The binder, an antibody Fv, covers a surface of a bacterial phage-related protein where a strand runs through a short loop into a helix, with further helices alongside. Lysines and arginines are plentiful here, interspersed with acidic and aromatic side chains.

Target sequence: MEQHRKRLYWEGSAKKDFKEFPIDVQKDMGVALFVVQLGGLPDSAKPWKGLGSGVHELVEDHRGDTFRAVYTVRLGDAVHVLHAFQKKSKSGAATPQPDVELIEKRLKAVLARHGAGRRTQ

Starting design: VH: QVQLVQSGAEVKKPGASVKVSCKASGYTLTYHAIHWVRQAPGQGLEWMGWIDPARGKTNYAQKVQGRVTMTADTSTSTAYMDLRSLRSDDTAVYYCARESTTTDFEVWGQGTTVTVSS VL: DIVMTQTPLSLSVTPGQPASISCKSSQSLLLGVGEIDLYWYLQKPGQPPQLLIYEASRRASGVPDRFSGSGSGTDFTLKISRVEAEDVGIYYCMQDVESPDTFGQGTKVEIK

This is the structural model for those sequences.
């Protein structure tokens, strides 16, 4: 039985940022992203607050550091990875503002491209 | 259509610097990373690094680390690669290239020939 | 650094005949399950490289279906089912699994 798999897109430098993670983190997140492509919600995923439905973050802890990858499934048959980053604070402090702003900016860009493509219908 | 148009050929002496421009059109520069790749005469392709124009983050190949600076000017939709302390083995064609995220298609500039000779 | 090794380095082909190029990586190119960060480029004489194949087996937009890619792990192959005059140039494989991005040495394809 052929499983339908959403296309995976990396916004801006997100793929390059992801590849700076430890290889074990890359492998674990790669498996999680594959689950997302199949329409699932991996155990490491949490909703990303404040940007509407369909935006999530993958969270992986590795040797005392926390790594995050923010993605959206809001747009049809696609998974867009918006940003990948390491959170250096262990206190549970809020995501650094530059990372938040980048995620919002990239989400807007994705939505703008998708809206432009839909206006022909 | 998406295009990357690079600055013209340069002839430089050893020890000088060169700054190659890469003007993007057909998309917003901050949406995608820009890579720089060079090719010495008769040789293969050598990756030099990338820049994220949205925030100015860069990653440089070890071979050119310390001699290269990559920048982007979003107001003119132009990326730049500045290579300093030129040596004769820096003689190459320098390409900018963009990764595709929606078309599955990587776009390359036309190349800029840099010749380093005394 | 991941070393990409292409064979052969040069290939002379009679027009209309198949061609096959091997690319081997020094370590696995899998990013978890399902993604293979292996690319093929063609550089025609006097031109910049152009993308042919991504994810080891997916043709880029506008690439004729006579081009196909296959392989996984460390062993990858580009095939041209019927070589045409416009296919002349140097073919490169590239990995994007870890920094730095690295290319194979190139395979020059010529028409006999």
């Amino acid at each position: 039985m052929e499983q339908h798999r959403k296309r995976l897109y990396w916004e801006g430098s997100a793929k390059k940022d992801f590849k700076e993670f430890p290889i074990d983190v890359q492998k674990d997140m790669g498996v999680a992203l594959f689950v997302v492509q199949l329409g699932g919600l991996p155990d490491s995923a949490k909703p990303w607050k404040g940007l509407g439905s369909g935006v999530h973050e993958l969270v992986e802890d590795h040797r005392g550091d926390t790594f995050r990858a923010v993605y959206t499934v809001r747009l049809g048959d696609a998974v867009h990875v918006l940003h990948a980053f390491q959170k250096k604070s262990k206190s549970g402090a809020a995501t650094p503002q530059p990372d938040v702003e980048l995620i919002e900016k990239r989400l807007k860009a994705v939505l703008a491209r998708h809206g432009a493509g839909r206006r022909t219908q | 259509q998406v295009q990357l148009v690079q600055s013209g050929a340069e002839v430089k002496k050893p020890g000088a610097s060169v700054k190659v421009s890469c003007k993007a059109s057909g998309y917003t520069l901050t949406y995608h990373a820009i890579h720089w790749v060079r090719q010495a005469p008769g040789q293969g392709l050598e990756w030099m690094g990338w820049i994220d124009p949205a925030r100015g983050k860069t990653n440089y190949a070890q071979k050119v680390q310390g001699r290269v600076t990559m920048t982007a000017d979003t107001s003119t939709s132009t990326a730049y690669m500045d290579l300093r302390s030129l040596r004769s083995d820096d003689t190459a064609v320098y390409y900018c290239a963009r990764e595709s995220t929606t078309t599955d298609f990587e776009v390359w500039g036309q190349g800029t020939t840099v010749t380093v000779s005394s | 650094d991941i070393v990409m090794t292409q064979t052969p380095l040069s290939l002379s082909v009679t027009p209309g005949q198949p061609a096959s190029i091997s690319c081997k990586s020094s370590q696995s190119l899998l990013l978890g399950v399902g993604e293979i960060d292996l690319y093929w480029y063609l550089q025609k004489p006097g031109q910049p490289p152009q993308l042919l194949i991504y994810e080891a087996s997916r043709r880029a937009s506008g690439v004729p279906d006579r081009f196909s890619g296959s392989g996984s792990g460390t062993d990858f192959t580009l095939k041209i089912s019927r070589v045409e005059a416009e296919d002349v140039g140097i073919y490169y494989c590239m990995q994007d699994v870890e920094s730095p991005d690295t290319f194979g040495q190139g395979t020059k394809v010529e028409i006999k």

Nothing was assayed; all structures and effects on binding are a model's predictions. Binder residues carry the prefix HC (heavy chain) or LC (light chain), and unprefixed residues are the target's. Numbering runs sequentially along each chain.

## Variant 1

HC A33->P replaces a CDR-H1 alanine that only grazes G12 and S13. The predicted effect on binding is strongly favorable, and the variant becomes the reference, the best design so far and the basis for the next mutations. Proline packs against both loop residues, suggesting that its compact ring fills space that alanine leaves open.

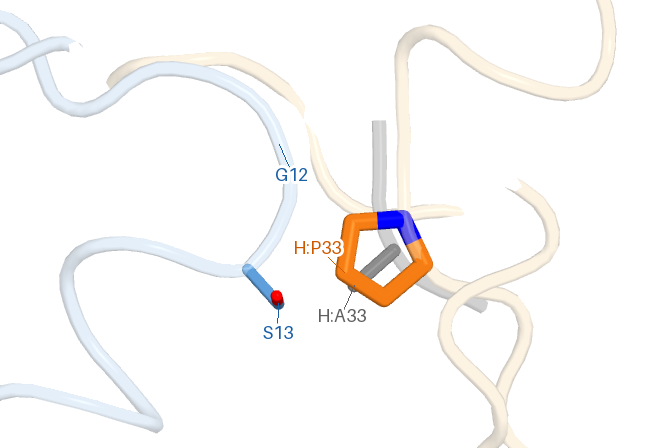
HC A33->P beside G12 and S13, with the old side chain gray, the new one orange and target residues blue. Here and below, any dashes link polar atoms that lie close in one sampled model; some don't hold up in repeat predictions, and the text doesn't count them.

## Variant 2

LC G32->Y + LC D37->G alters two CDR-L1 residues: a glycine that skims Q26, K27, G30 and V31, and an aspartate salt-bridged to K15 and K19. Predicted affinity appears higher than the reference's, and both mutations are carried forward. Tyrosine lies against I23, Q26 and K27, while the new glycine makes no stable contact. The added packing may outweigh the lost bridges, though neither mutation is tested alone.

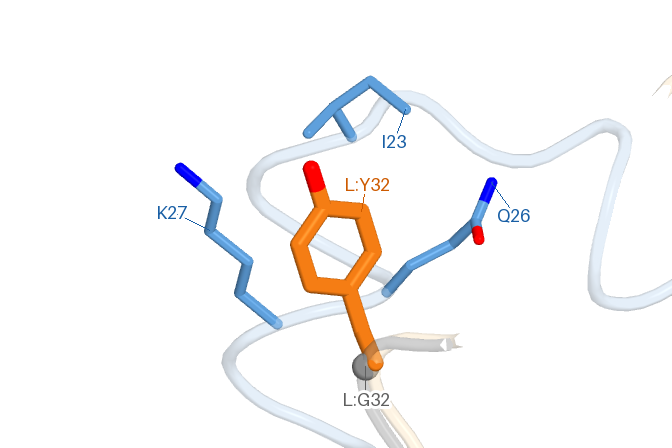
LC G32->Y with I23, Q26 and K27.

## Variant 3

HC T30->Q + LC V97->Y changes a CDR-H1 threonine without lasting contact and a CDR-L3 valine that brushes K19. Against this target, the pair is computed to be unfavorable and is dropped. Glutamine remains free and tyrosine still only brushes K19, so the contacts do not explain the decline.

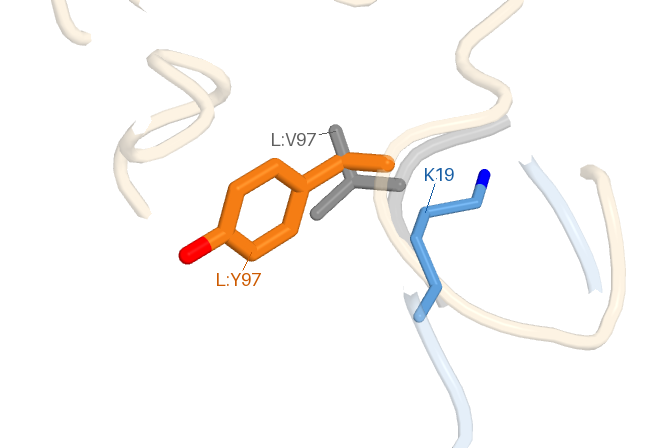
LC V97->Y beside K19.

## Variant 4

HC P33->Q + LC Y32->S replaces the proline on G12 and S13 and the tyrosine on I23, Q26 and K27. Modelled binding is severely impaired, and the reference stands. Glutamine hydrogen-bonds to D17 and serine to the Q26 backbone, but the binder shifts, and HC W50 leaves S13 and K16. The new polar bonds probably cannot replace the fit of the two rings.

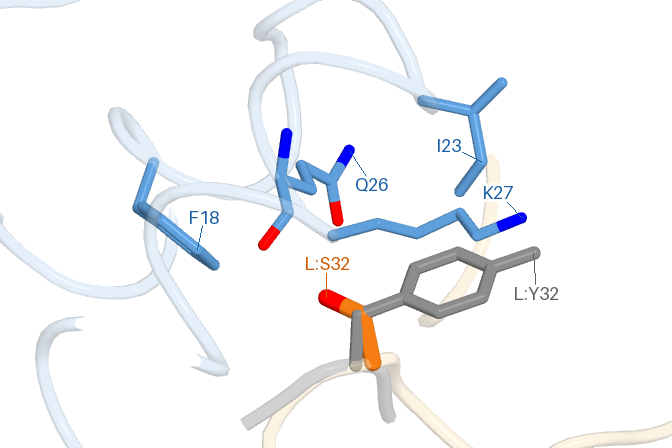
LC Y32->S with F18, I23, Q26 and K27.

## Variant 5

In HC Y31->D + HC T102->R, the original CDR-H1 tyrosine rests on A109 and shares a backbone hydrogen bond with G12, while the CDR-H3 threonine contacts Y9. Binding is predicted to be essentially unchanged, and the pair is not adopted. Aspartate forms a salt bridge with R113, and arginine lies against Y9 and the like-charged R7. Gains and penalties may cancel.

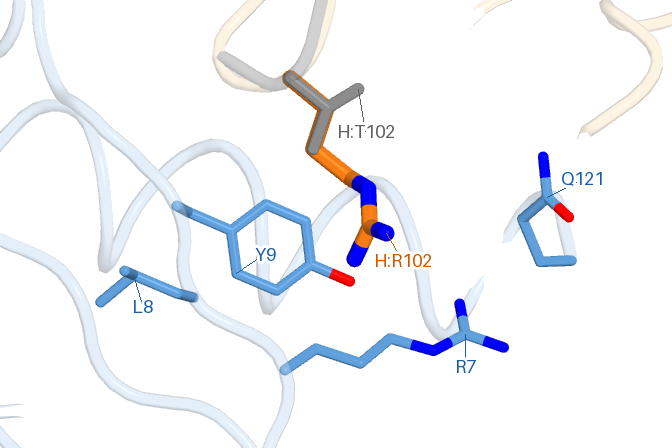
HC T102->R with R7, L8, Y9 and Q121.

## Variant 6

HC E106->Y + LC E35->K removes two glutamates. The first, in CDR-H3, hardly reaches Q121; the second, in CDR-L1, hydrogen-bonds to W10 and pairs with K15. The computed effect on binding is unfavorable, so neither mutation is kept. Tyrosine bonds to Q121, but lysine finds no partner and the binder moves. A positive charge near K15 is a plausible liability.

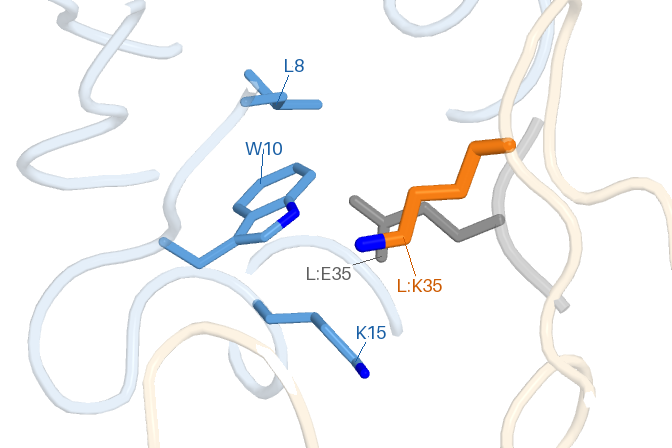
LC E35->K with L8, W10 and K15.

## Variant 7

LC L31->D + LC G37->D replaces a CDR-L1 leucine in marginal contact with K15 and K19, and returns the unengaged glycine to aspartate. Modelled affinity appears higher, and this variant becomes the reference. Both aspartates form salt bridges with K15, and LC D37 also reaches K19. An acidic loop seems to complement these lysines, although the two contributions cannot be separated.

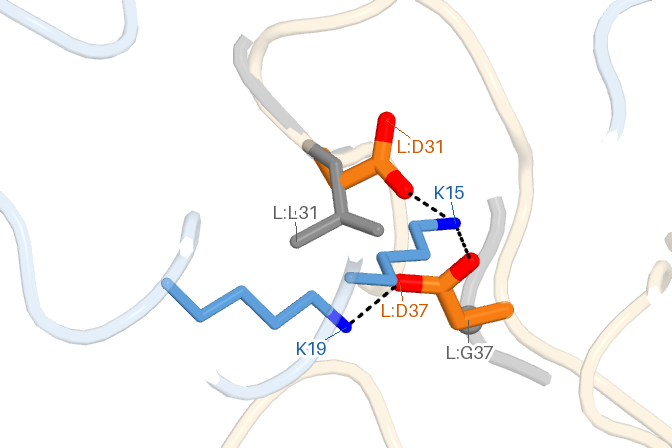
LC L31->D + LC G37->D with K15 and K19.

## Variant 8

In HC D52->A + HC E106->D, the original CDR-H2 aspartate hydrogen-bonds to S13 and pairs with R106, whereas the glutamate has no lasting contact. The prediction against the target is unfavorable, and the pair is set aside. Alanine only grazes S13, HC D106 stays free, and HC R55 loses S13 and D17 while gaining the target's D99. HC D52 may therefore help to position the nearby arginine.

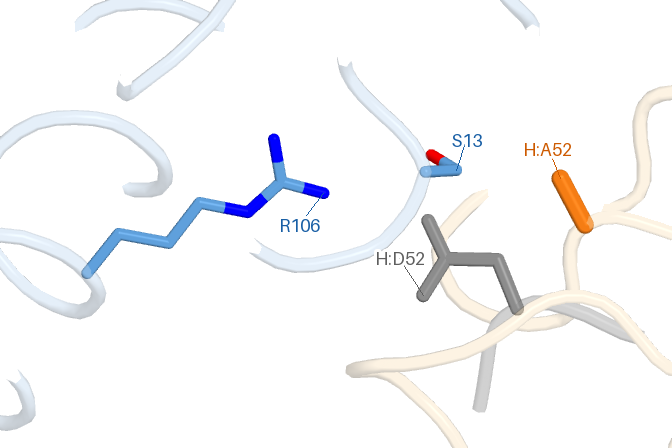
HC D52->A with S13 and R106.

## Variant 9

HC D52->G + LC G34->H again removes the partner of S13 and R106, and enlarges a CDR-L1 glycine that has no stable contact. Predicted binding is impaired, and the reference is retained. Histidine meets F34, but the new glycine holds nothing, the binder shifts and HC R55 loses its bond to S13. The extra packing apparently cannot offset the disrupted polar network.

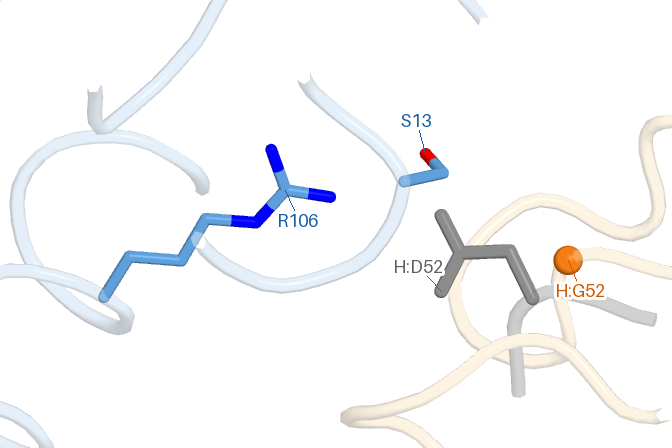
HC D52->G with S13 and R106.

## Variant 10

HC T28->S + LC E35->Q changes an unengaged CDR-H1 threonine and the glutamate bonded to W10 and K15. The model calls binding weakened relative to the reference, which stays. Serine is also unengaged, while glutamine hydrogen-bonds to K15 and the L8 backbone. Since glutamine keeps glutamate's size, the result suggests that the negative charge matters, consistent with variant 6.

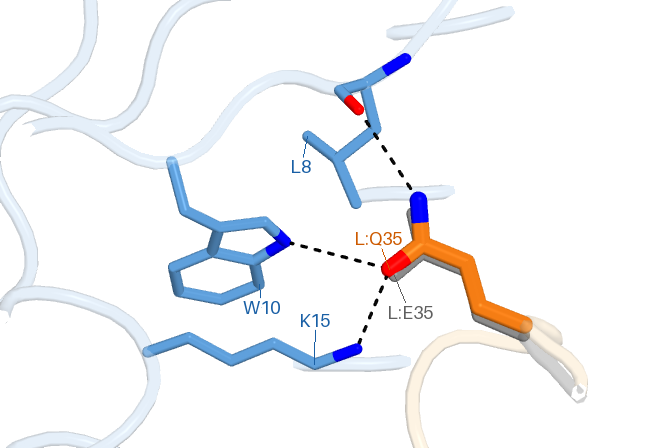
LC E35->Q with L8, W10 and K15.

## Variant 11

HC R55->K + HC E99->D conserves both charges. The CDR-H2 arginine bonds to S13 and D17 and touches L102, close to R106; the CDR-H3 glutamate pairs with K16. The expected effect on binding is unfavorable, and both mutations are discarded. Aspartate retains K16, but lysine turns to the target's D99, and the shifted binder loses the contacts of HC T101 with Y9 and W10. Side-chain reach and shape seem to matter beyond charge.

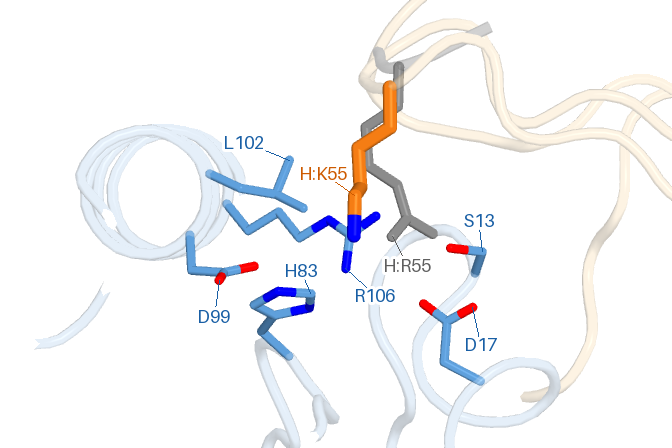
HC R55->K with target residues S13, D17, H83, D99, L102 and R106.

## Variant 12

HC D52->R + HC T103->S reverses the charge facing S13 and R106 and trims a CDR-H3 threonine resting on K15. Computed affinity appears lower than that of the reference, which is kept. Arginine bridges to D17 and E20, and serine bonds to E11 and R113, but the binder is displaced and HC R55 loses S13 and D17. The two arginines may compete for one acidic patch.

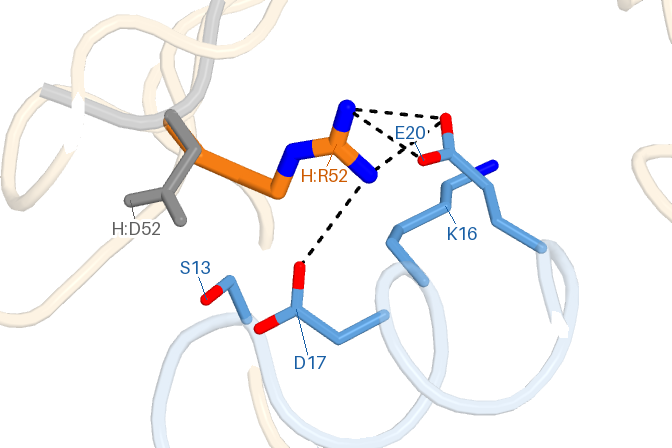
HC D52->R with S13, K16, D17 and E20, the old binder superimposed on the new pose.

## Variant 13

HC Y31->H exchanges the ring lying on A109 for a smaller one. No appreciable effect on binding to the target is predicted, and tyrosine stays. Histidine makes the same contact, suggesting that this position does not specifically require tyrosine.

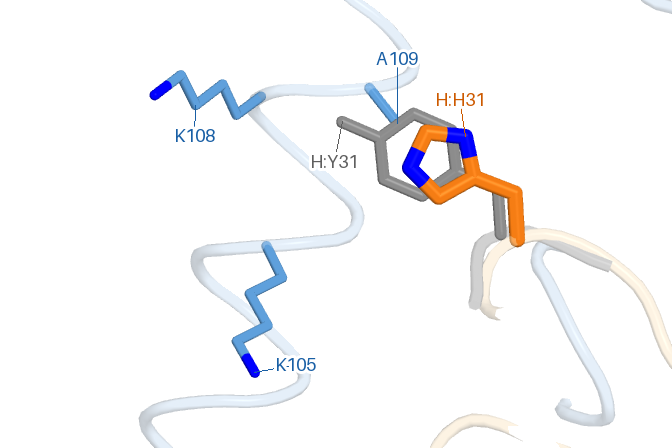
HC Y31->H with K105, K108 and A109.

## Variant 14

HC W50->Q + LC R58->L replaces a CDR-H2 tryptophan covering S13 and K16 and a CDR-L2 arginine against the like-charged R7. Binding is impaired in the model, and neither mutation is retained. Glutamine keeps only K16, leucine loses touch with the target, and the bridge from HC E99 to K16 disappears. Losing the broad indole may cost more than any relief of repulsion returns.

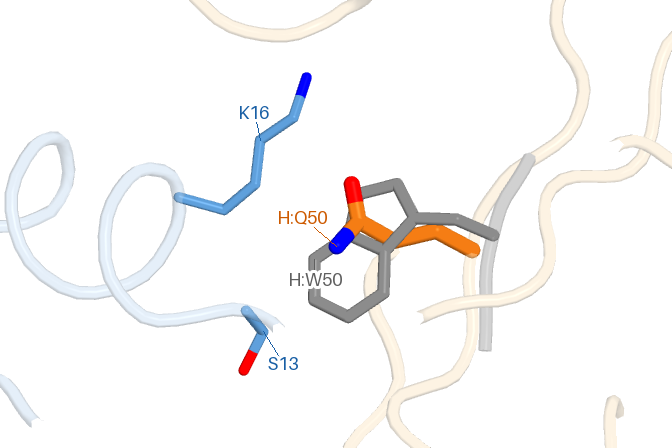
HC W50->Q with S13 and K16.

## Variant 15

HC D52->L + HC D104->L substitutes leucine for the partner of S13 and R106 and for a CDR-H3 aspartate without stable contact. Binding is predicted to be greatly weakened relative to the reference, which stands. The first leucine scarcely meets S13 and D17, and the second only skims K16, while HC Y31, HC P33 and HC W50 each lose packing. Nonpolar side chains probably suit this charged surface poorly, though either could account for the severity.

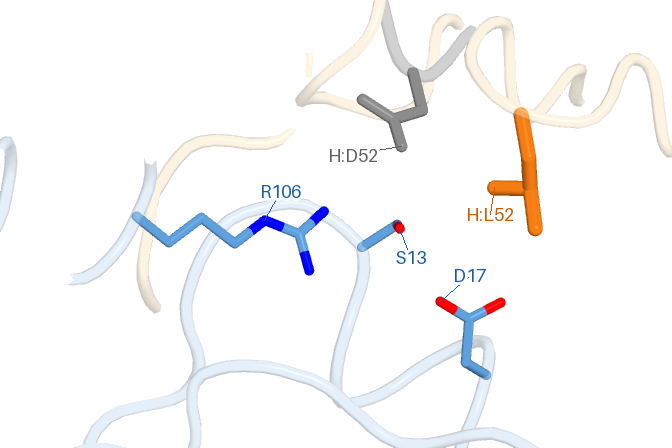
HC D52->L with S13, D17 and R106.

## The resulting interface

Variant 7 is the best design overall, with predicted binding far better than the start's and a confidently modelled interface. Its net mutations are HC A33->P + LC L31->D + LC G32->Y, since LC D37 is restored.

Final design: VH: QVQLVQSGAEVKKPGASVKVSCKASGYTLTYHPIHWVRQAPGQGLEWMGWIDPARGKTNYAQKVQGRVTMTADTSTSTAYMDLRSLRSDDTAVYYCARESTTTDFEVWGQGTTVTVSS VL: DIVMTQTPLSLSVTPGQPASISCKSSQSLLDYVGEIDLYWYLQKPGQPPQLLIYEASRRASGVPDRFSGSGSGTDFTLKISRVEAEDVGIYYCMQDVESPDTFGQGTKVEIK

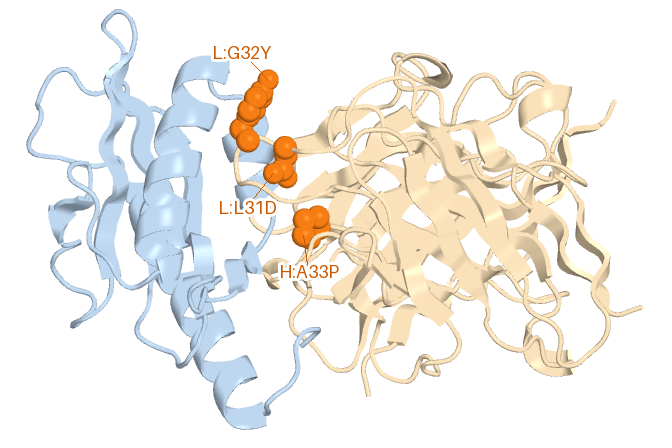
The final complex, with the target pale blue, the binder pale orange and side chains that differ from the start as orange spheres.

The predictions favor a heavy chain fitted closely around G12 and S13. Proline at HC 33 is the only gain isolated by a single mutation. Paired mutations suggest a broad aromatic at HC 50, aspartate at HC 52 for S13 and R106, and arginine at HC 55 for S13 and D17. CDR-H3 adds an acid facing K16 and threonines along Y9, W10 and K15, while HC 31 tolerates some variation.

In the light chain, the predictions favor acids at LC 31, LC 35 and LC 37 around K15 and K19, with tyrosine at LC 32 against I23, Q26 and K27. They disfavor variants that replace HC D52, neutralize or reverse LC E35, or trade the rings at HC 33, HC 50 and LC 32 for flexible or small polar side chains. New hydrogen bonds and salt bridges are not expected to help when they come at the cost of the fit around S13.